# Designing a nanobody against the flagellar protein FlbD

The target was the flagellar protein FlbD: MSHARQVMIELTRLTGETFKLNVLMIEQIQSHPDTTITLVNGKKLVVADTEDEVSERILAVYRSAGFSAVHIETGDKDE

The starting design was a 121-residue nanobody: QVQLQESGGGLVQAGGSLRLSCAASGRTDSIDVMGWFRQAPGKEREFVAAIFLSSGYTNYADSVKGRFTISRDNAKNTVYLQMNSLKPEDTAVYYCAAIEYSTGSRIRFYWGQGTQVTVSS

Backbone model:
């Protein structure tokens, strides 16, 4: 079992309540001026986090999931 | 700037298998993730499976773990979804997605047109 990586980020609603969101559901981030996240299912979330904070957390997931994978591709490669 | 073409959908009996394919074309060198989402009639689109193209790391929705496997070709332009032990609840239009994340923290989704999977009891 080597897949402990998370695709979840923590966000804060305007009410102060925190919640977790799968970054793979995030389709768009806009700031007008509050940060609005549009999900692939059409739902929109308004969060207290800045656009930059949300983007940095998403980047951290992409870096973690893409940085040091030990997953070995199934090889049909002849040498 | 990225085009996606799905194939492999169809009608199958419960317990059967299908393999979906998604070929990406256009400016594909900046795609970070490819994956599958699905939408059943009257329901919201939901995440199914994804593969991070550089690392090969995979992630699955709980409802499909152990039954579905995502994989990619050596050129990282085509992904596959092997769907085993299919259930009527898997009936949906399956959409391929490609996700581009640049160093400027921009996220761009590209979507296929979808392919119908119907699982009969």
């Amino acid at each position: 079992m080597s897949h402990a990586r998370q695709v979840m980020i923590e966000l804060t609603r305007l009410t102060g309540e925190t919640f977790k969101l799968n970054v793979l559901m995030i389709e768009q981030i806009q700031s007008h001026p509050d940060t609005t996240i549009t999900l692939v299912n059409g739902k929109k979330l308004v969060v207290a986090d800045t656009e930059d904070e949300v983007s940095e957390r998403i980047l951290a997931v992409y870096r973690s999931a893409g940085f040091s994978a030990v997953h070995i591709e199934t090889g049909d490669k002849d040498e | 700037q990225v085009q996606l073409q799905e194939s492999g959908g169809g009608l199958v009996q419960a317990g059967g298998s299908l393999r979906l394919s998604c070929a990406a074309s256009g400016r594909t060198d900046s795609i970070d993730v490819m994956g599958w989402f699905r939408q059943a009639p009257g329901k919201e689109r939901e995440f199914v499976a994804a593969i991070f193209l550089s690392s090969g790391y995979t992630n699955y929705a709980d409802s499909v773990k152990g039954r579905f496997t995502i994989s990619r070709d050596n050129a990282k332009n085509t992904v596959y979804l092997q769907m085993n032990s299919l259930k009527p609840e898997d009936t949906a239009v399956y959409y391929c997605a490609a996700i581009e994340y640049s160093t400027g923290s921009r996220i761009r989704f590209y979507w296929g047109q979808g392919t119908q999977v119907t699982v009969s009891s």

The structures and binding outcomes here are all computed predictions, with no experimental measurements behind them. Numbering runs sequentially along each chain and follows no antibody scheme.

The nanobody met FlbD with both its loops and its framework. In CDR2, F52 lay against target V7, Y62 and A65, while D32 in CDR1 and Y101 in CDR3 also touched target Y62. Binder F37, F47, F109 and W111 covered a patch that included target L24, M25, E27 and V40. Framework E44 formed a salt bridge with target K43. Each mutant was compared with its parent, the best design up to that point.

1. Y57N replaced a CDR2 tyrosine that rested on target H3, R5 and A65. It improved predicted binding and became the parent. The asparagine kept contact with target R5 and hydrogen-bonded to the backbone of target A65, while binder F52 and S55 gained interactions with target G66. The smaller side chain may have let the loop settle closer.

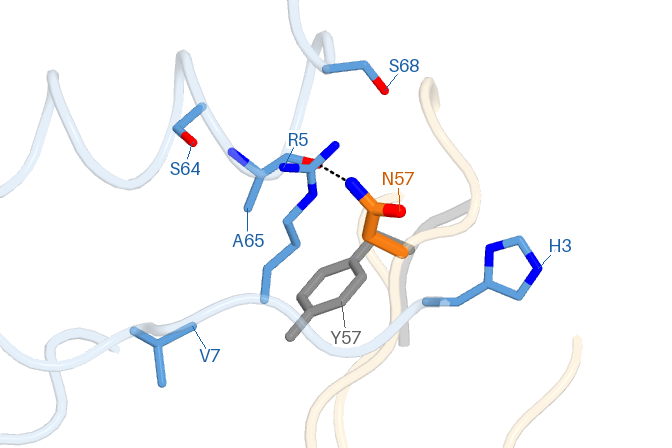
Y57N near target H3, R5 and A65, with the old side chain in gray, the new one in orange and target residues in blue. Each close-up shows one of several predicted models, with close polar atoms joined by dashes; the discussion ignores those that don't recur across predictions.

2. D32L/S54R/N59G changed three binder residues: D32 hydrogen-bonded to target Y62, S54 grazed target G66 and F67, and N59 touched target V7. The predicted outcome was a strongly destabilized complex, so the parent stayed. The mutant could not be placed reliably on FlbD, and no single mutation could be blamed.

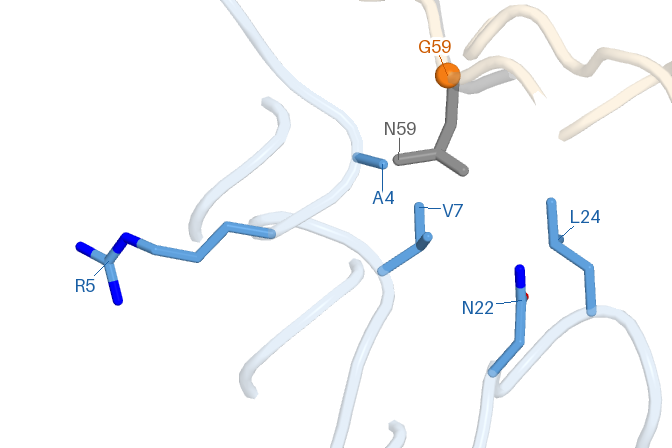
N59G with target R5, V7 and L24.

3. F109S removed a CDR3 aromatic ring that lay against target E27 and V40. Following this mutation, the nanobody was expected to bind far less tightly, and it was dropped. No dependable binding pose emerged. A small, polar serine probably could not cover the surface that the ring had buried.

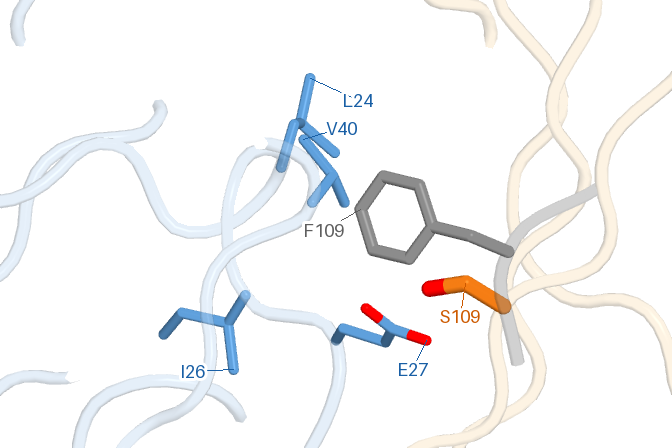
F109S with target I26, E27 and V40.

4. F109K put lysine in place of the same ring beside target E27 and V40. Introducing it sharply lowered predicted binding, so phenylalanine stayed. The lysine hydrogen-bonded to the backbone of target L24 and I26, but the interface shifted, and binder D32, F37 and N59 lost packing contacts. New polar bonds apparently could not make up for the ring.

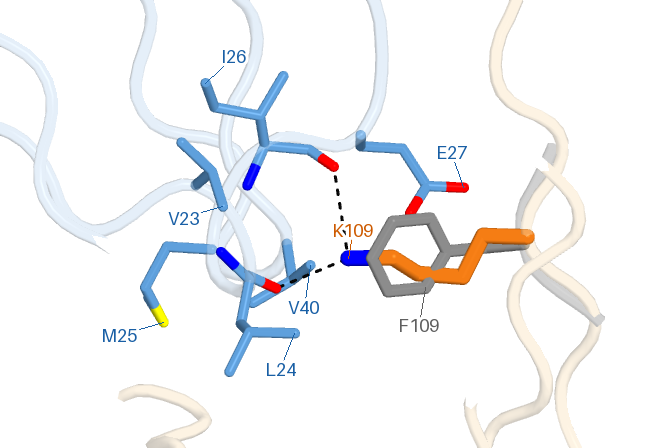
F109K with target L24, I26, E27 and V40.

5. G104N added a side chain to a CDR3 glycine that had no steady contact with FlbD. In the modelled complex, the change was roughly affinity-neutral and was not kept. The asparagine found no lasting partner either, which may explain the indifference, although binder S55 lost its backbone hydrogen bond to target G66.

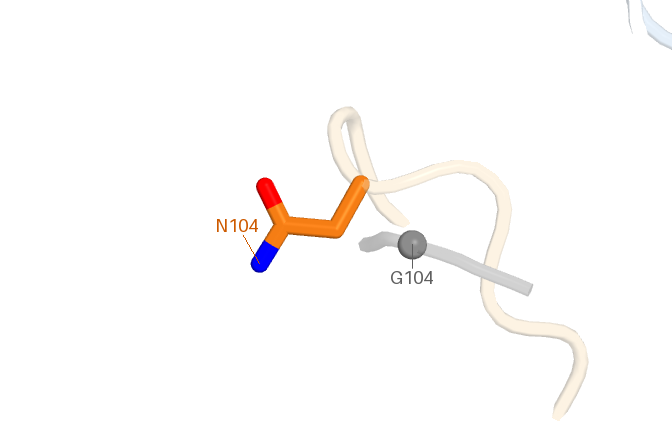
G104N, with no target residue close enough to be drawn.

6. S102I/S105T/R106K altered a stretch of CDR3 where S105 brushed target S55 and the other two made no steady contact. The trio improved predicted binding and was carried forward. Binder T105 packed against target I29 and E51 and formed a backbone hydrogen bond with I29, while I102 and K106 made only glancing contacts. Binder I107 paired its backbone with target E27, and the backbone of binder G104 bonded to target S55. Threonine favors extended conformations and may have helped align the loop with the target's strand, but it was never tested alone.

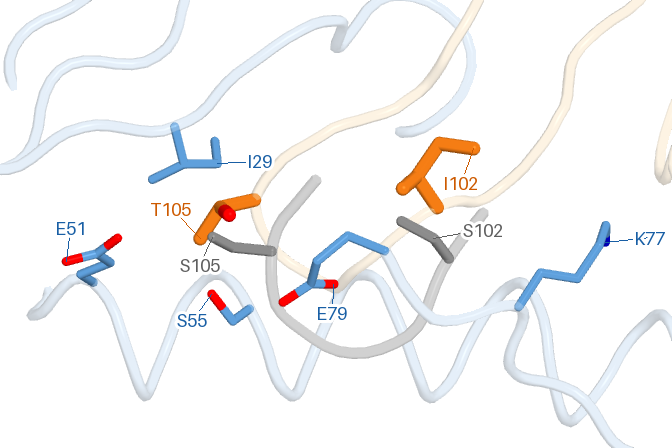
S105T and S102I with target I29, E51, S55 and K77.

7. S54T added a methyl group to a CDR2 serine that skimmed target G66, S68 and H71. The computed outcome was a complex of about the same stability, and the parent stayed. The threonine rested on target G66 and some contacts appeared elsewhere, but these brought no clear advantage.

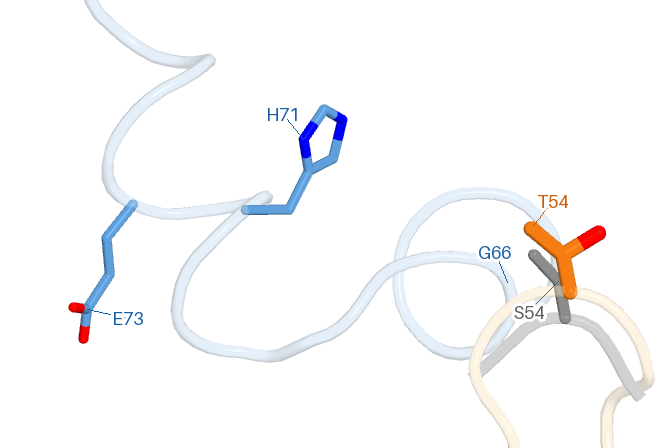
S54T with target G66, H71 and E73.

8. S30P/F52M/Y101V changed all three loops. Binder S30 had contacted target K77, F52 had nestled among target V7, L24, Y62 and A65, and Y101 had leaned on target L59 and Y62. Following these mutations, predicted binding was far weaker, and none was kept. With no trustworthy pose to inspect, the loss of two aromatic rings was only a plausible cause.

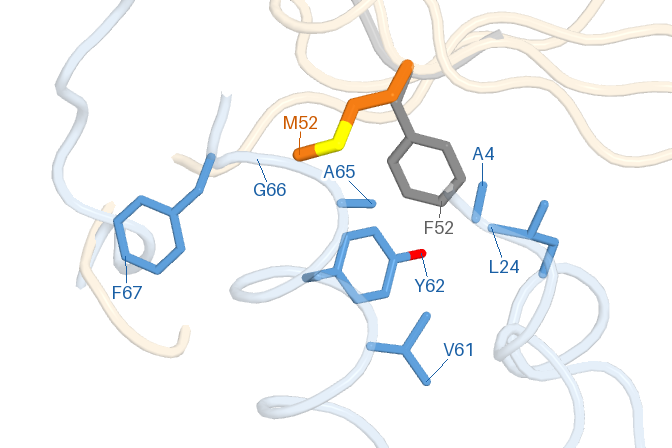
F52M with target L24, V61, Y62 and A65.

9. F52V changed only the ring that sat among target V7, L24, Y62 and A65. Introducing valine greatly lowered predicted binding, and the parent stayed. The mutant had no convincing docked arrangement. Valine is hydrophobic but short, which suggested that this site needed phenylalanine's reach and shape as well as its greasiness.

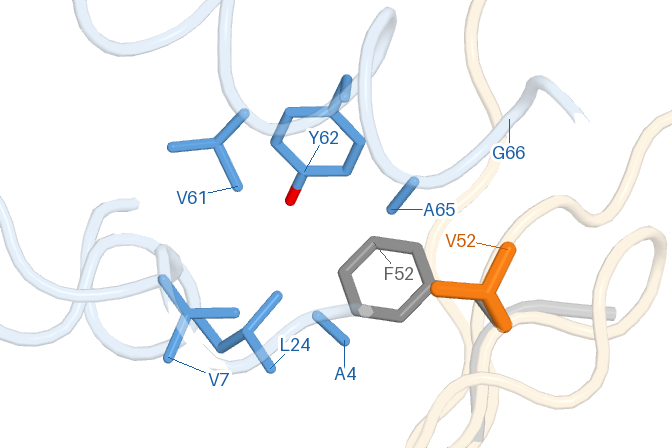
F52V with target V7, L24, Y62 and A65.

10. F52L/S55P/F109N replaced that ring again, along with the binder serine bonded to the backbone of target A65 and the ring on target E27 and V40. The outcome was a far less stable predicted complex, and the mutant was discarded. No reliable pose was found. Both phenylalanines had already proved sensitive alone, so proline's contribution could not be judged.

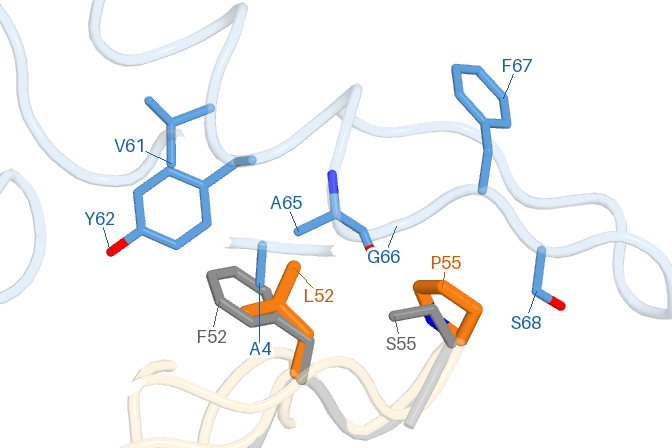
F52L and S55P with target Y62, A65 and G66.

11. S55D put a negative charge where the CDR2 serine had hydrogen-bonded to the backbone of target A65. In the modelled complex, this change enhanced affinity, and it became the parent. Binder D55 formed a salt bridge with target R5, and binder D32 gained one with target R63. Binder F52 traded target A65 for R5 and V61. The charge pairing probably outweighed the packing lost at binder V33 and F37.

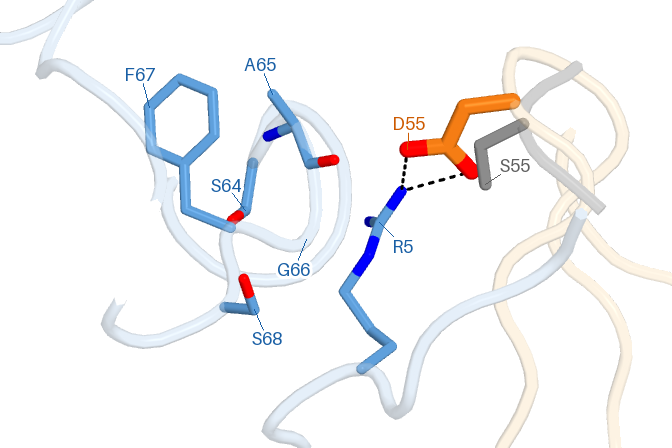
S55D with target R5, A65 and G66.

12. D32N/D55S/N57Y removed the charges paired with target R63 and R5, and restored tyrosine where asparagine had bonded to the backbone of target H3. The combination worsened predicted binding and was dropped. Binder N32 still touched target Y62, S55 returned to target A65, and Y57 contacted target H3, R5 and A65. Losing the salt bridges was a likely cost, though it could not be separated from the tyrosine's return.

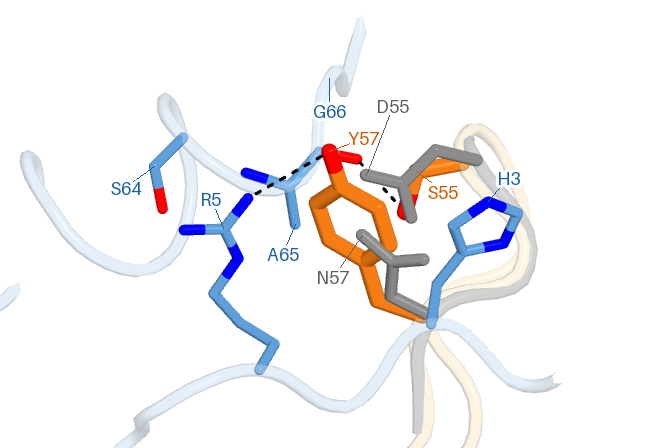
N57Y and D55S with target H3, R5 and A65.

13. G104L replaced the CDR3 glycine, whose backbone by now hydrogen-bonded to target S55. The predicted outcome was a heavily destabilized complex, so glycine stayed. Leucine reached target S55, L59 and I72, but the hydrogen bond disappeared, as did the contacts of binder D32 with target Y62 and R63. Asparagine had been tolerated before this part of the loop engaged FlbD, so the closer fit may have left little room for a bulky side chain.

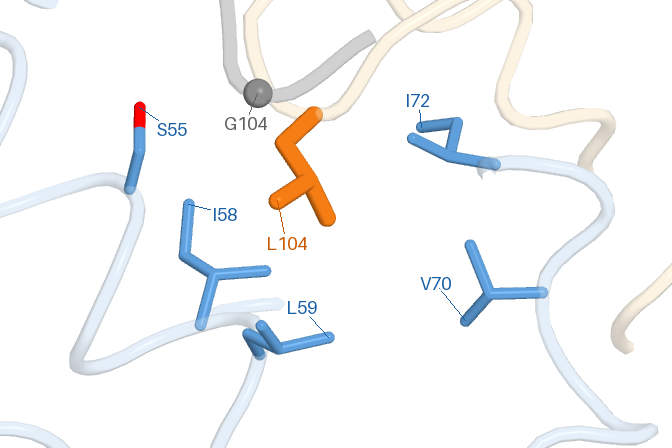
G104L with target S55, L59 and I72.

14. F52R swapped in arginine for the ring that now lay against target R5, V7, L24 and V61. Following this mutation, the nanobody was expected to bind much less tightly, and the parent stayed. Its position on FlbD was uncertain. A positive charge was probably a poor match for a largely hydrophobic site bordered by another arginine.

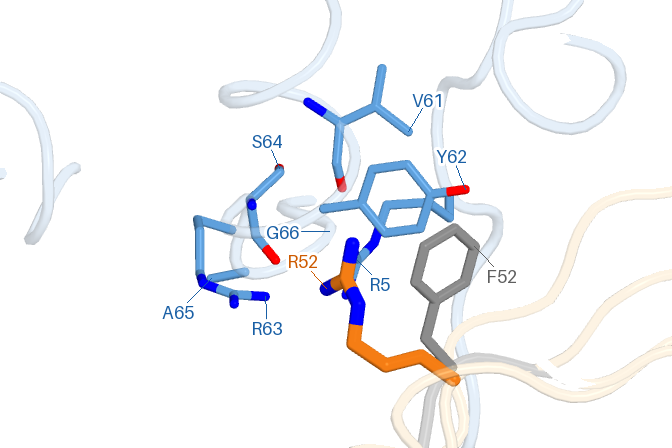
F52R with target R5, V61 and Y62.

15. F52L/D55E/G56S changed the same ring, the aspartate paired with target R5, and a glycine that grazed target S2. Introducing them lowered predicted binding steeply, and they were set aside. No credible pose resulted. Losing the ring fitted the earlier pattern, but either of the other mutations could also have contributed.

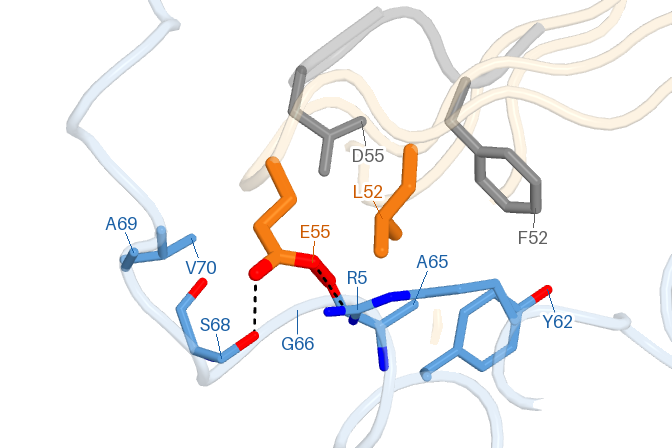
F52L and D55E with target R5, Y62 and A65.

16. D32S/D55E/T58V altered the aspartates paired with target R63 and R5, plus a threonine whose backbone bonded to target H3 and R5. In the modelled complex, this set reduced affinity and was not kept. Binder S32 only brushed target Y62, E55 lay on target A65, and V58 kept the backbone bond to target R5 but not H3. The missing salt bridges probably mattered, and keeping a negative charge at binder position 55 had not preserved its pairing.

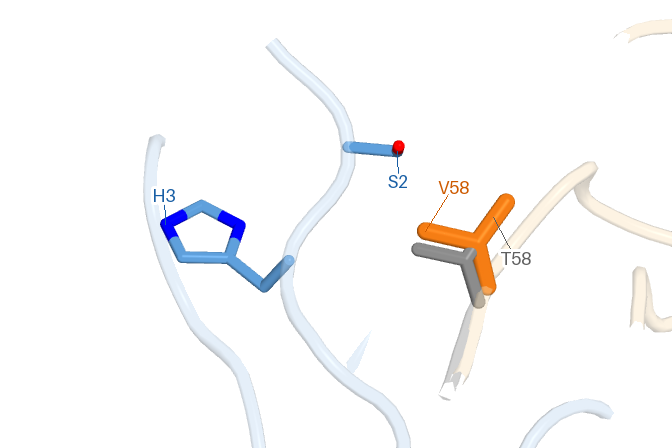
T58V with target S2 and H3.

17. Y101V shortened a CDR3 residue that spanned target I58, L59 and Y62. It left predicted binding about the same, and the parent stayed. Valine touched only target Y62, suggesting that the tyrosine's extra reach was dispensable. That cast more suspicion on S30P or F52M in mutant 8, although the parent had been different then.

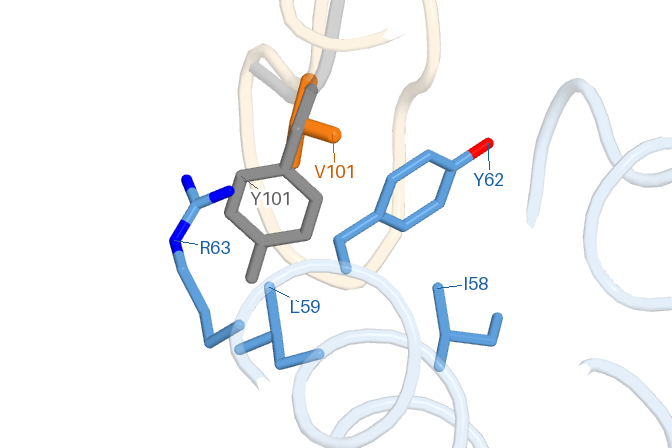
Y101V with target I58, L59 and Y62.

18. D55E/G56A/F109D changed the partner of target R5, the glycine near target S2, and the ring on target E27 and V40. The computed outcome was a greatly destabilized complex, and the mutant was rejected. It could not be positioned with confidence. Binder D109 might have been repelled by target E27, but that effect was not isolated.

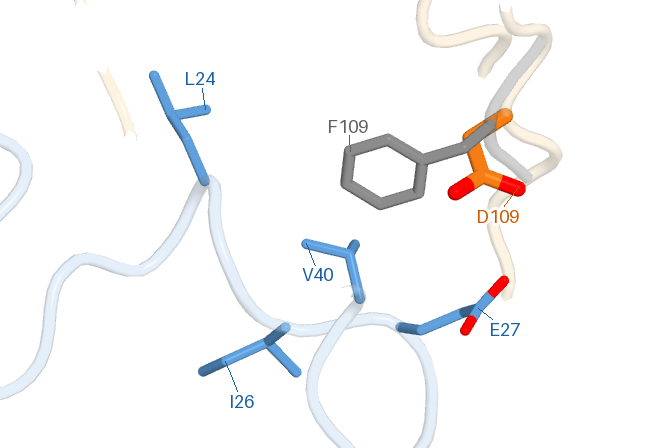
F109D with target I26, E27 and V40.

The best design overall was mutant 11, which carried S55D/Y57N/S102I/S105T/R106K. It had a confidently modelled interface and was predicted to bind far better than the starting nanobody.

Its sequence was: QVQLQESGGGLVQAGGSLRLSCAASGRTDSIDVMGWFRQAPGKEREFVAAIFLSDGNTNYADSVKGRFTISRDNAKNTVYLQMNSLKPEDTAVYYCAAIEYITGTKIRFYWGQGTQVTVSS

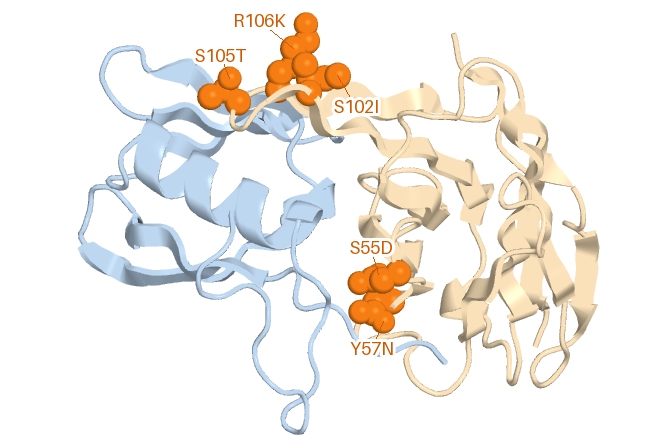
The whole final complex, with FlbD in pale blue, the nanobody in pale orange and the side chains that differ from the start as orange spheres.

Against FlbD, the predictions favored phenylalanine at binder positions 52 and 109, the first among target V7, L24 and V61 and the second against target E27 and V40. Around these anchors, they favored aspartate at binder position 55 to pair with target R5, and asparagine over tyrosine at 57. Binder D32 paired with target R63 and looked worth keeping, though it was never mutated alone. In CDR3, the preferred loop carried I102, T105 and K106 together, kept glycine at 104, and laid its backbone along target E27 and I29.

The predictions tolerated threonine at binder position 54 and valine at 101. They argued against small or charged replacements for either phenylalanine, bulk at 104 once the loop was engaged, and combinations that broke the salt bridges to target R5 and R63.